# Designing a minibinder against a halobacterial output domain

The target was the Halobacterial output domain-containing protein from Halobacteria.

Target sequence, possibly a single domain of the protein: MGQSLAVDTDEVHERIVTGVATLEGIDPLSLPPLFEAVDPDALAAIFATTESGERRAGRIGFSYADHEITVEFDQCGDPVVTID

Starting minibinder of 65 residues: HSKKKIKNVFVDIDSPLSKKEKEKVIRFVKSAVKNLKKKGYDVIITVRNKDGPKFYKEIREKVLQ

Predicted complex (target, then binder):
Amino acid sequence: MGQSLAVDTDEVHERIVTGVATLEGIDPLSLPPLFEAVDPDALAAIFATTESGERRAGRIGFSYADHEITVEFDQCGDPVVTID
Amino acid sequence: HSKKKIKNVFVDIDSPLSKKEKEKVIRFVKSAVKNLKKKGYDVIITVRNKDGPKFYKEIREKVLQ
């Protein structure tokens, strides 16, 4: 069963790793680093404000540590990280 | 026991992207696909934004080389 949590944009990486660790019942330091699944700087840049200073809306999905990660974001609220 | 051999990577962004932002999306997709292919998965790529199919073609060109 997956988890969903709204987090600050600068905490998305941490949420992904700690969320998987919680589902697995292990220390987050035991997980492979996130960069082995995706470029974390590239992931963070997608949530960055636009050139006009506005946040963007969208969805991103990828696999990490045998879990399916979805990050949903919009202009109004915090990104929601879902871990299946 | 066995896991599915097919994984999905998707990006669906509702706003136009600057050139710099497009490069970051390309890097993201490329890294995610590369790492899944190293693990033996086939990968389905889904990319949508307001720039339409030109952006998808850029990603396929960069990722599938």

All structures and binding effects described here came from computation, not from measurement.

## The first helix and the loop before it

Step 1 introduced K24M/S31G into the binder's first helix. K24 had rested against target A45, while S31 had contacted target V38 and D39 and hydrogen-bonded to the D39 backbone. Computed binding stayed about level, and the starting design remained the running best. M24 spread across target D41, A42 and A45, but G31 lost the serine's contacts and only grazed target A37. A gain at one position may have offset a loss at the other, or neither may have mattered much.

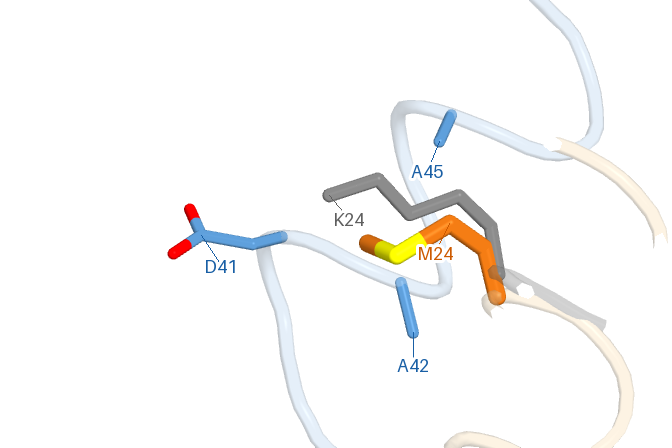
Binder mutation K24M beside target D41, A42 and A45, with the old side chain in gray, the new one in orange and target residues in blue. Only one of the repeated predictions is pictured each time, with dashes for its possible hydrogen bonds; only those that persist from model to model count as bonds in the text.

Step 2 made D14N in the binder's loop, where the aspartate lay against target A57 and shared a backbone hydrogen bond with it. Predicted affinity was essentially unchanged, and D14 stayed. Asparagine kept both interactions. A bond between backbones needs no particular side-chain charge, which probably explains the tolerance.

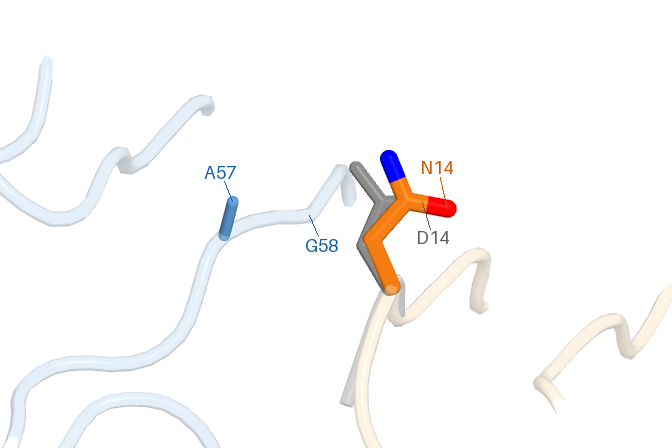
Binder mutation D14N with target A57 and G58.

Step 3 continued along the loop with S15A/P16I. S15 had hydrogen-bonded to target R56, which P16 only brushed. Computed binding went up, and the double mutant became the running best. A15 lay against R56 without the hydrogen bond, and I16 remained at the fringe. Arginine has a hydrocarbon stem that can accept a nonpolar neighbor, and removing proline frees the backbone, so either mutation could have helped the loop settle.

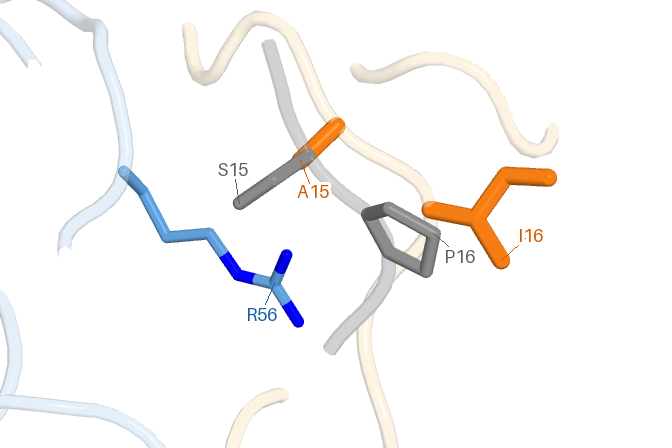
Binder mutations S15A/P16I next to target R56.

## The far end of the helix and the pairing strand

Step 4 tested A32N, at a helix position where the binder's alanine had only slight contact with target A37 and V38. The variant was a poorer predicted binder and was dropped. N32 hydrogen-bonded to the backbones of target A37 and S63 and touched F62, while binder K24 and L36 gained contacts with target A42 and S63, respectively. However, binder F28 lost target L43 and I46, and binder R27 lost A42. The new polar bonds may have come at the expense of the phenylalanine's hydrophobic fit.

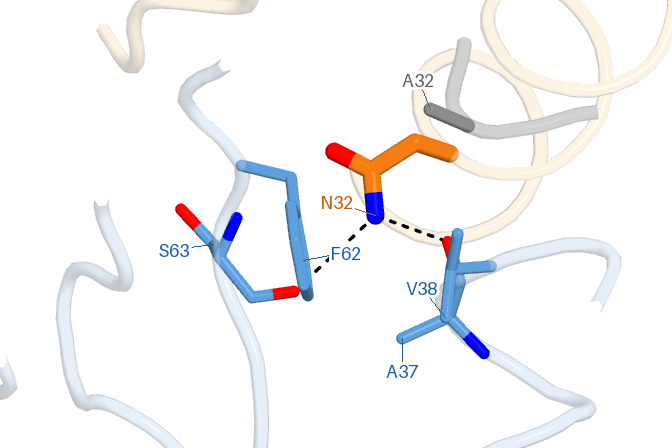
Binder mutation A32N among target A37, V38, F62 and S63.

Step 5 combined K24F/N35M. Binder K24 had touched target A45, and binder N35 had lain against target E36 and A37, hydrogen-bonding to their backbones. The predicted effect was neutral, so neither mutation was kept. F24 still met A45, and M35 stayed against E36 and A37 without the hydrogen bonds. Binder F28 also lost a contact with target A42. The bonds made by N35 thus seemed dispensable, or at least replaceable by nonpolar contact.

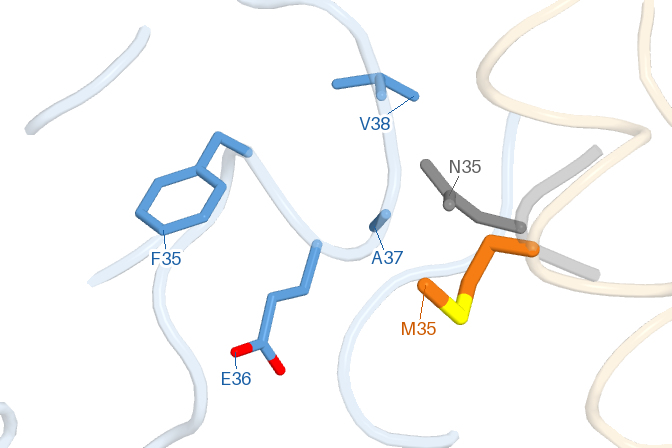
Binder mutation N35M near target F35, E36, A37 and V38.

Step 6 placed K7H/V9Y in the binder's first strand, which paired with a target strand. K7 had formed a salt bridge with target E68, and V9 had just reached target G61. Predicted affinity decreased sharply, and the running best stood. No reliable bound arrangement emerged, so the new contacts were unknown. Histidine is shorter than lysine and mostly uncharged, and tyrosine may have crowded the paired strands. Either could have been responsible.

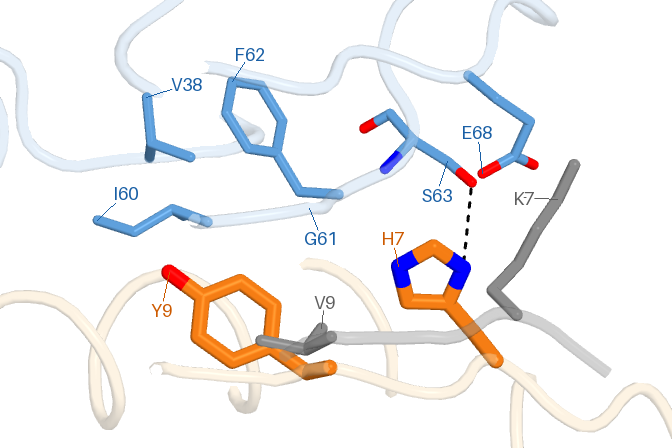
Binder mutations K7H/V9Y with target V38, I60, G61, F62, S63 and E68.

Step 7 brought together K7R/A15S/N35Y. In the running best, K7 paired with target E68, A15 leaned on target R56, and N35 bonded to the backbones of target E36 and A37. Computed binding hardly moved, and the set was not adopted. R7 preserved the salt bridge, whereas S15 made only faint contact with R56. Y35 extended over target E36, A37, S63 and Y64 and hydrogen-bonded to the A65 backbone. Binder L36 gained target S63, and binder R27 lost target A42. The tyrosine's wider reach brought no net benefit in this combination.

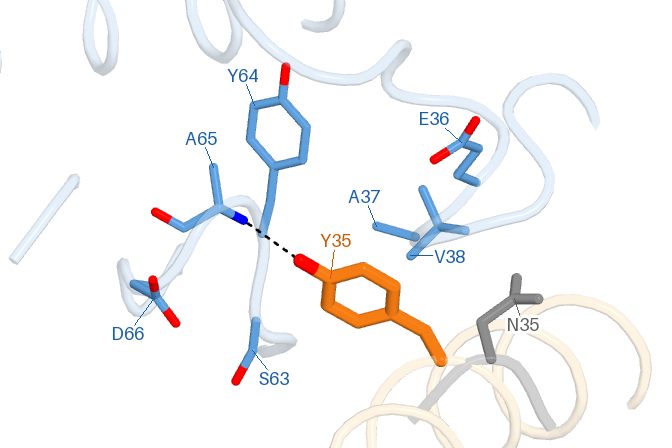
Binder mutation N35Y with target E36 to V38 and S63 to D66.

Step 8 applied A32N/N35Y/K54E. A32 had skimmed target A37 and V38, N35 had engaged target E36 and A37, and K54, in the binder's second helix, had no lasting target contact. Together they were predicted to stabilize the complex, and all three joined S15A/P16I in the running best.

N32 bonded to the backbones of target A37 and S63 and touched F62. Y35 covered target E36 and A37 and bonded to the A65 backbone, while E54 found no steady partner. Binder L36 gained target S63, although binder D14 stopped leaning on target A57, and binder R27 and F28 both lost target A42. Unlike in step 4, F28 retained target L43 and I46. Perhaps the tyrosine let the helix accommodate N32 without unseating F28, though a contribution from E54 could not be excluded. A mutation that was unfavorable alone had become part of a favorable combination.

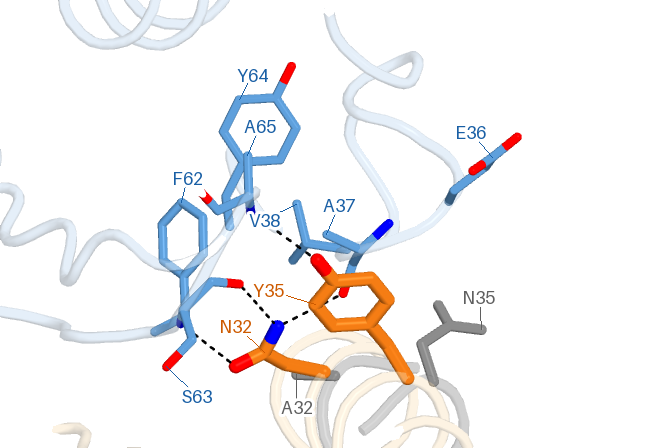
Binder mutations A32N/N35Y with target E36 to V38 and F62 to A65.

## The helix face and the strand alongside it

Step 9 made V9H/F28N. Binder V9 had only marginal contact with target G61, whereas F28 sat in a hydrophobic patch of target V38, L43, I46, I60 and F62. The predicted effect was negative, and both mutations were discarded. H9 grazed target G61 and F62. N28 bonded to the target D39 backbone and touched A42 but left the patch unfilled, and binder S31 lost its hold on D39. Contacts gained by binder D14, K24 and Y35 did not compensate. Losing the aromatic ring was the likeliest cause, although it was not tested alone.

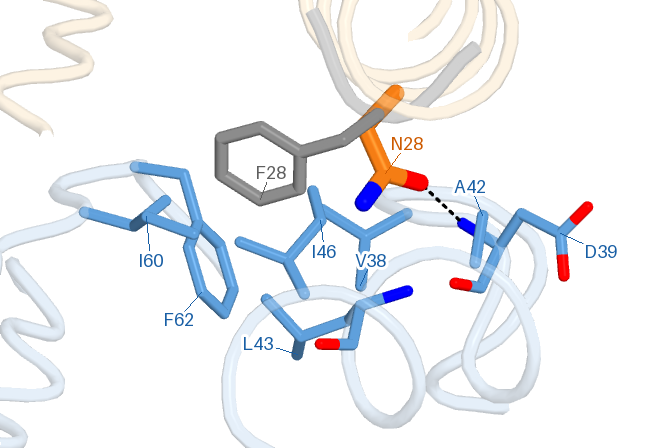
Binder mutation F28N amid target V38, D39, A42, L43, I46, I60 and F62.

Step 10 isolated K7R, at the binder's salt bridge to target E68. Predicted affinity held steady, and lysine was retained. Arginine formed the same bridge, suggesting that either long, positively charged side chain suited this site.

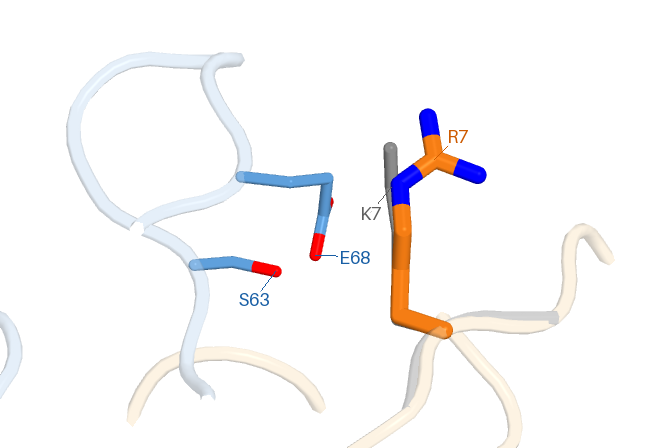
Binder mutation K7R near target S63 and E68.

Step 11 altered the strand with K7Y/V9Q/I13K. K7 had bridged to target E68, V9 had brushed target G61, and I13 had rested on target R56. This was a far poorer predicted binder, and the running best was unchanged. The variant could not be placed on the target with confidence. Tyrosine could not supply the charge for E68, and K13 would have brought a positive charge near R56. As in step 6, positions 7 and 9 changed together, so their roles could not be separated.

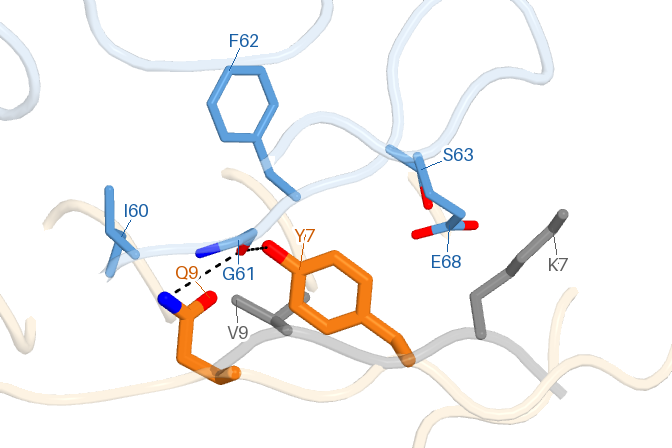
Binder mutations K7Y/V9Q with target I60, G61, F62, S63 and E68.

Step 12 tried K7R/D12E/A15S. Binder D12 had shared a backbone hydrogen bond with target R59, while K7 and A15 met target E68 and R56. Computed binding was about the same, and nothing was carried forward. E12 kept the backbone bond and added side-chain contact and a salt bridge with R59. R7 held E68, S15 loosened from R56, and binder D14 and K24 gained contacts with target A57 and A42. Exposed salt bridges compete with water, which may be why an extra one made little apparent difference.

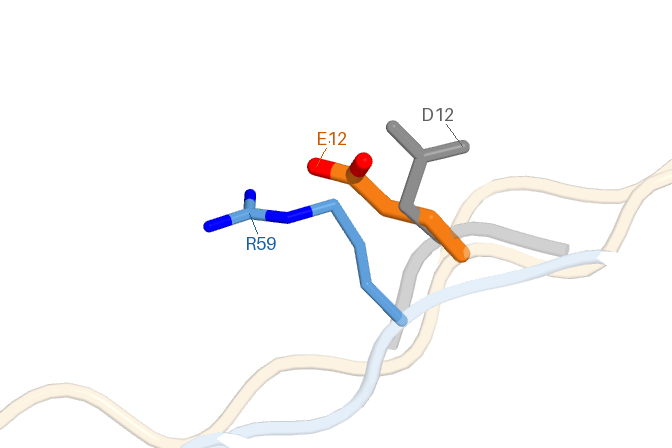
Binder mutation D12E beside target R59.

Step 13 introduced V11E/S31W. V11 had lain against target I60, and S31 had fitted against target V38 and D39, bonding to the D39 backbone. Computed binding went down steeply, and the pair was rejected. E11 still touched I60. W31 contacted target F35, V38 and D39, with its hydrogen bond going to the F35 backbone instead. Binder D12 gained a salt bridge to target R59, and binder Y41 a hydrogen bond to target D66. A carboxylate against a hydrophobic residue, a bulky ring in a serine's space, or both probably outweighed these additions.

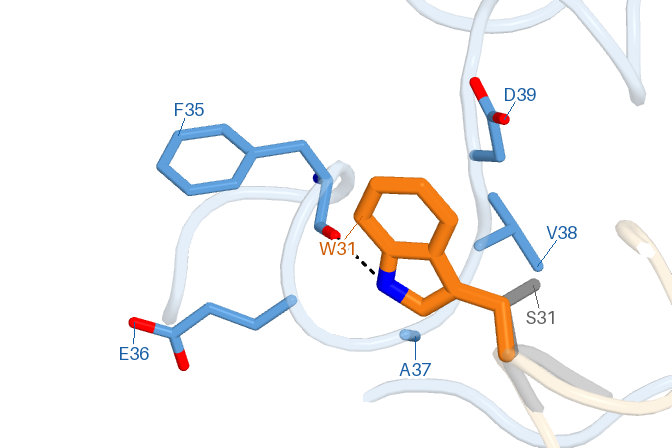
Binder mutation S31W with target F35 to D39.

Step 14 combined K7R/A15S/N32Q. K7 and A15 had contacted target E68 and R56, and N32 had linked the backbones of target A37 and S63 while touching F62. The set was predicted to destabilize the complex and was not kept. R7 maintained the bridge, and S15 hydrogen-bonded to R56. Q32 kept the asparagine's interactions and added target V38. Binder I13, D14 and K24 also gained contacts, but binder S31 separated from target D39. Since K7R/A15S had appeared in two neutral steps, suspicion fell on glutamine, whose extra methylene may have displaced the helix.

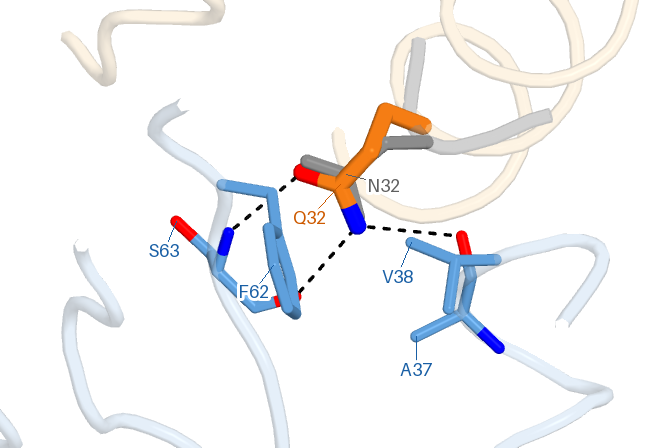
Binder mutation N32Q among target A37, V38, F62 and S63.

## The loops and the start of the first helix

Step 15 made N49T at a binder loop position with no persistent target contact. Predicted affinity increased, and the mutation entered the running best. T49 had no steady partner on the target either, but binder I13 gained contact with target F73. An indirect effect on the binder's shape was possible, though the contacts did not establish a mechanism.

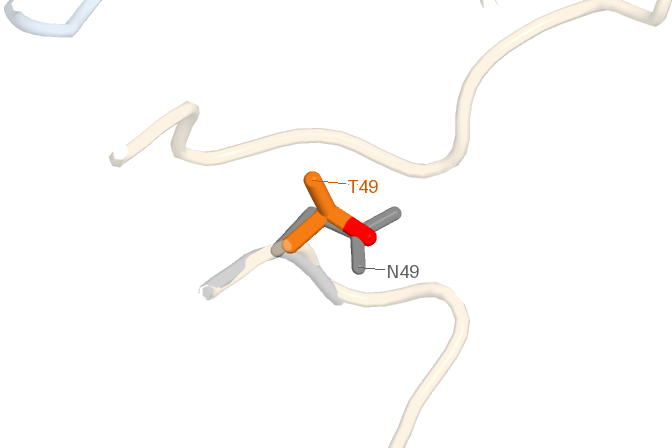
Binder mutation N49T, with no target residue near enough to be drawn.

Step 16 put K5P into another binder loop, where the lysine likewise lacked a regular target partner. The predicted effect was negligible, and K5 stayed. Proline made no lasting contact either, and the loop apparently tolerated its rigidity.

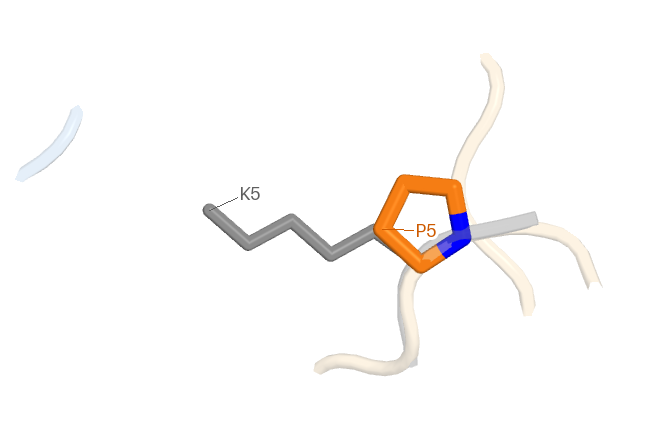
Binder mutation K5P, with no target residue close enough to show.

Step 17 applied L17V/K20M/E21K where the binder's loop entered the first helix. L17 had lightly touched target R56, while K20 and E21 had formed salt bridges with target E51 and R56, respectively. The predicted effect was strongly negative, and the running best stood. No dependable model of the complex resulted. M20 removed the charge that paired with E51, and K21 would have faced R56 with a like charge. Lost charge complementarity was a plausible cause, but no single mutation could be blamed.

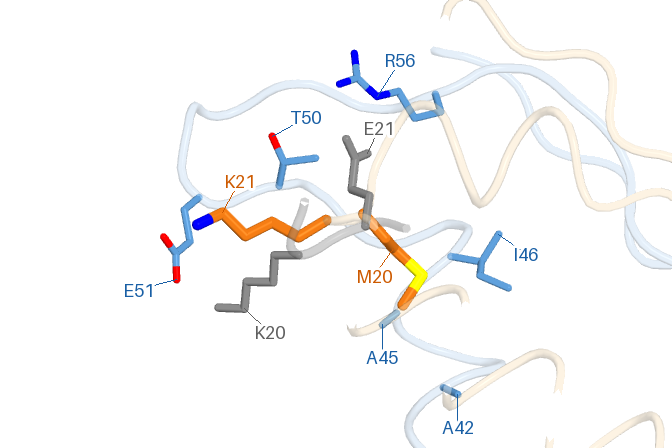
Binder mutations K20M/E21K, laid onto the earlier design's pose, near target A42, A45, I46, T50, E51 and R56.

## The interface as a whole

The best design overall came from step 15 and carried S15A/P16I/A32N/N35Y/N49T/K54E. It was a far better predicted binder than the starting design, and its interface was modelled with confidence.

Final sequence: HSKKKIKNVFVDIDAILSKKEKEKVIRFVKSNVKYLKKKGYDVIITVRTKDGPEFYKEIREKVLQ

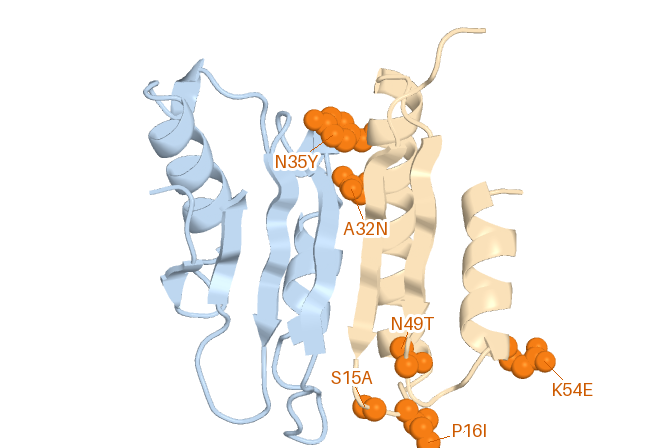
The whole final complex, with the target in pale blue, the binder in pale orange and side chains that differ from the start as orange spheres.

The predictions favored a binder that met this target with a strand and a helix. Along the strand and adjoining loop, binder F10, D12 and D14 made backbone hydrogen bonds to target G61, R59 and A57. Nonpolar F10 and V11 covered target I60, and I13 reached target R56 and F73. On the helix, aromatic F28 filled the target's hydrophobic patch, V25 met target I46, and the small, polar S31 bonded to the target D39 backbone. Around this core, the favored designs kept positive charges at binder positions 7, 20 and 27, opposite target E68, E51 and D39, and a negative charge at 21, opposite target R56.

The predictions also favored nonpolar A15 and I16 as a pair, threonine at binder position 49, and the short amide N32 when accompanied by Y35 and E54. They tolerated arginine at binder position 7 and the substitutions tried at 5, 12, 14 and 24. They disfavored variants that made binder position 28 small and polar, lengthened N32 to glutamine, combined a charge at 11 with bulk at 31, removed the charge at 7 while enlarging V9, or disrupted the charges at 20 and 21, although each of these warnings came from several mutations made together. Added contacts often brought no predicted gain, so the safer pattern was to preserve the hydrophobic core and its surrounding charge pairs.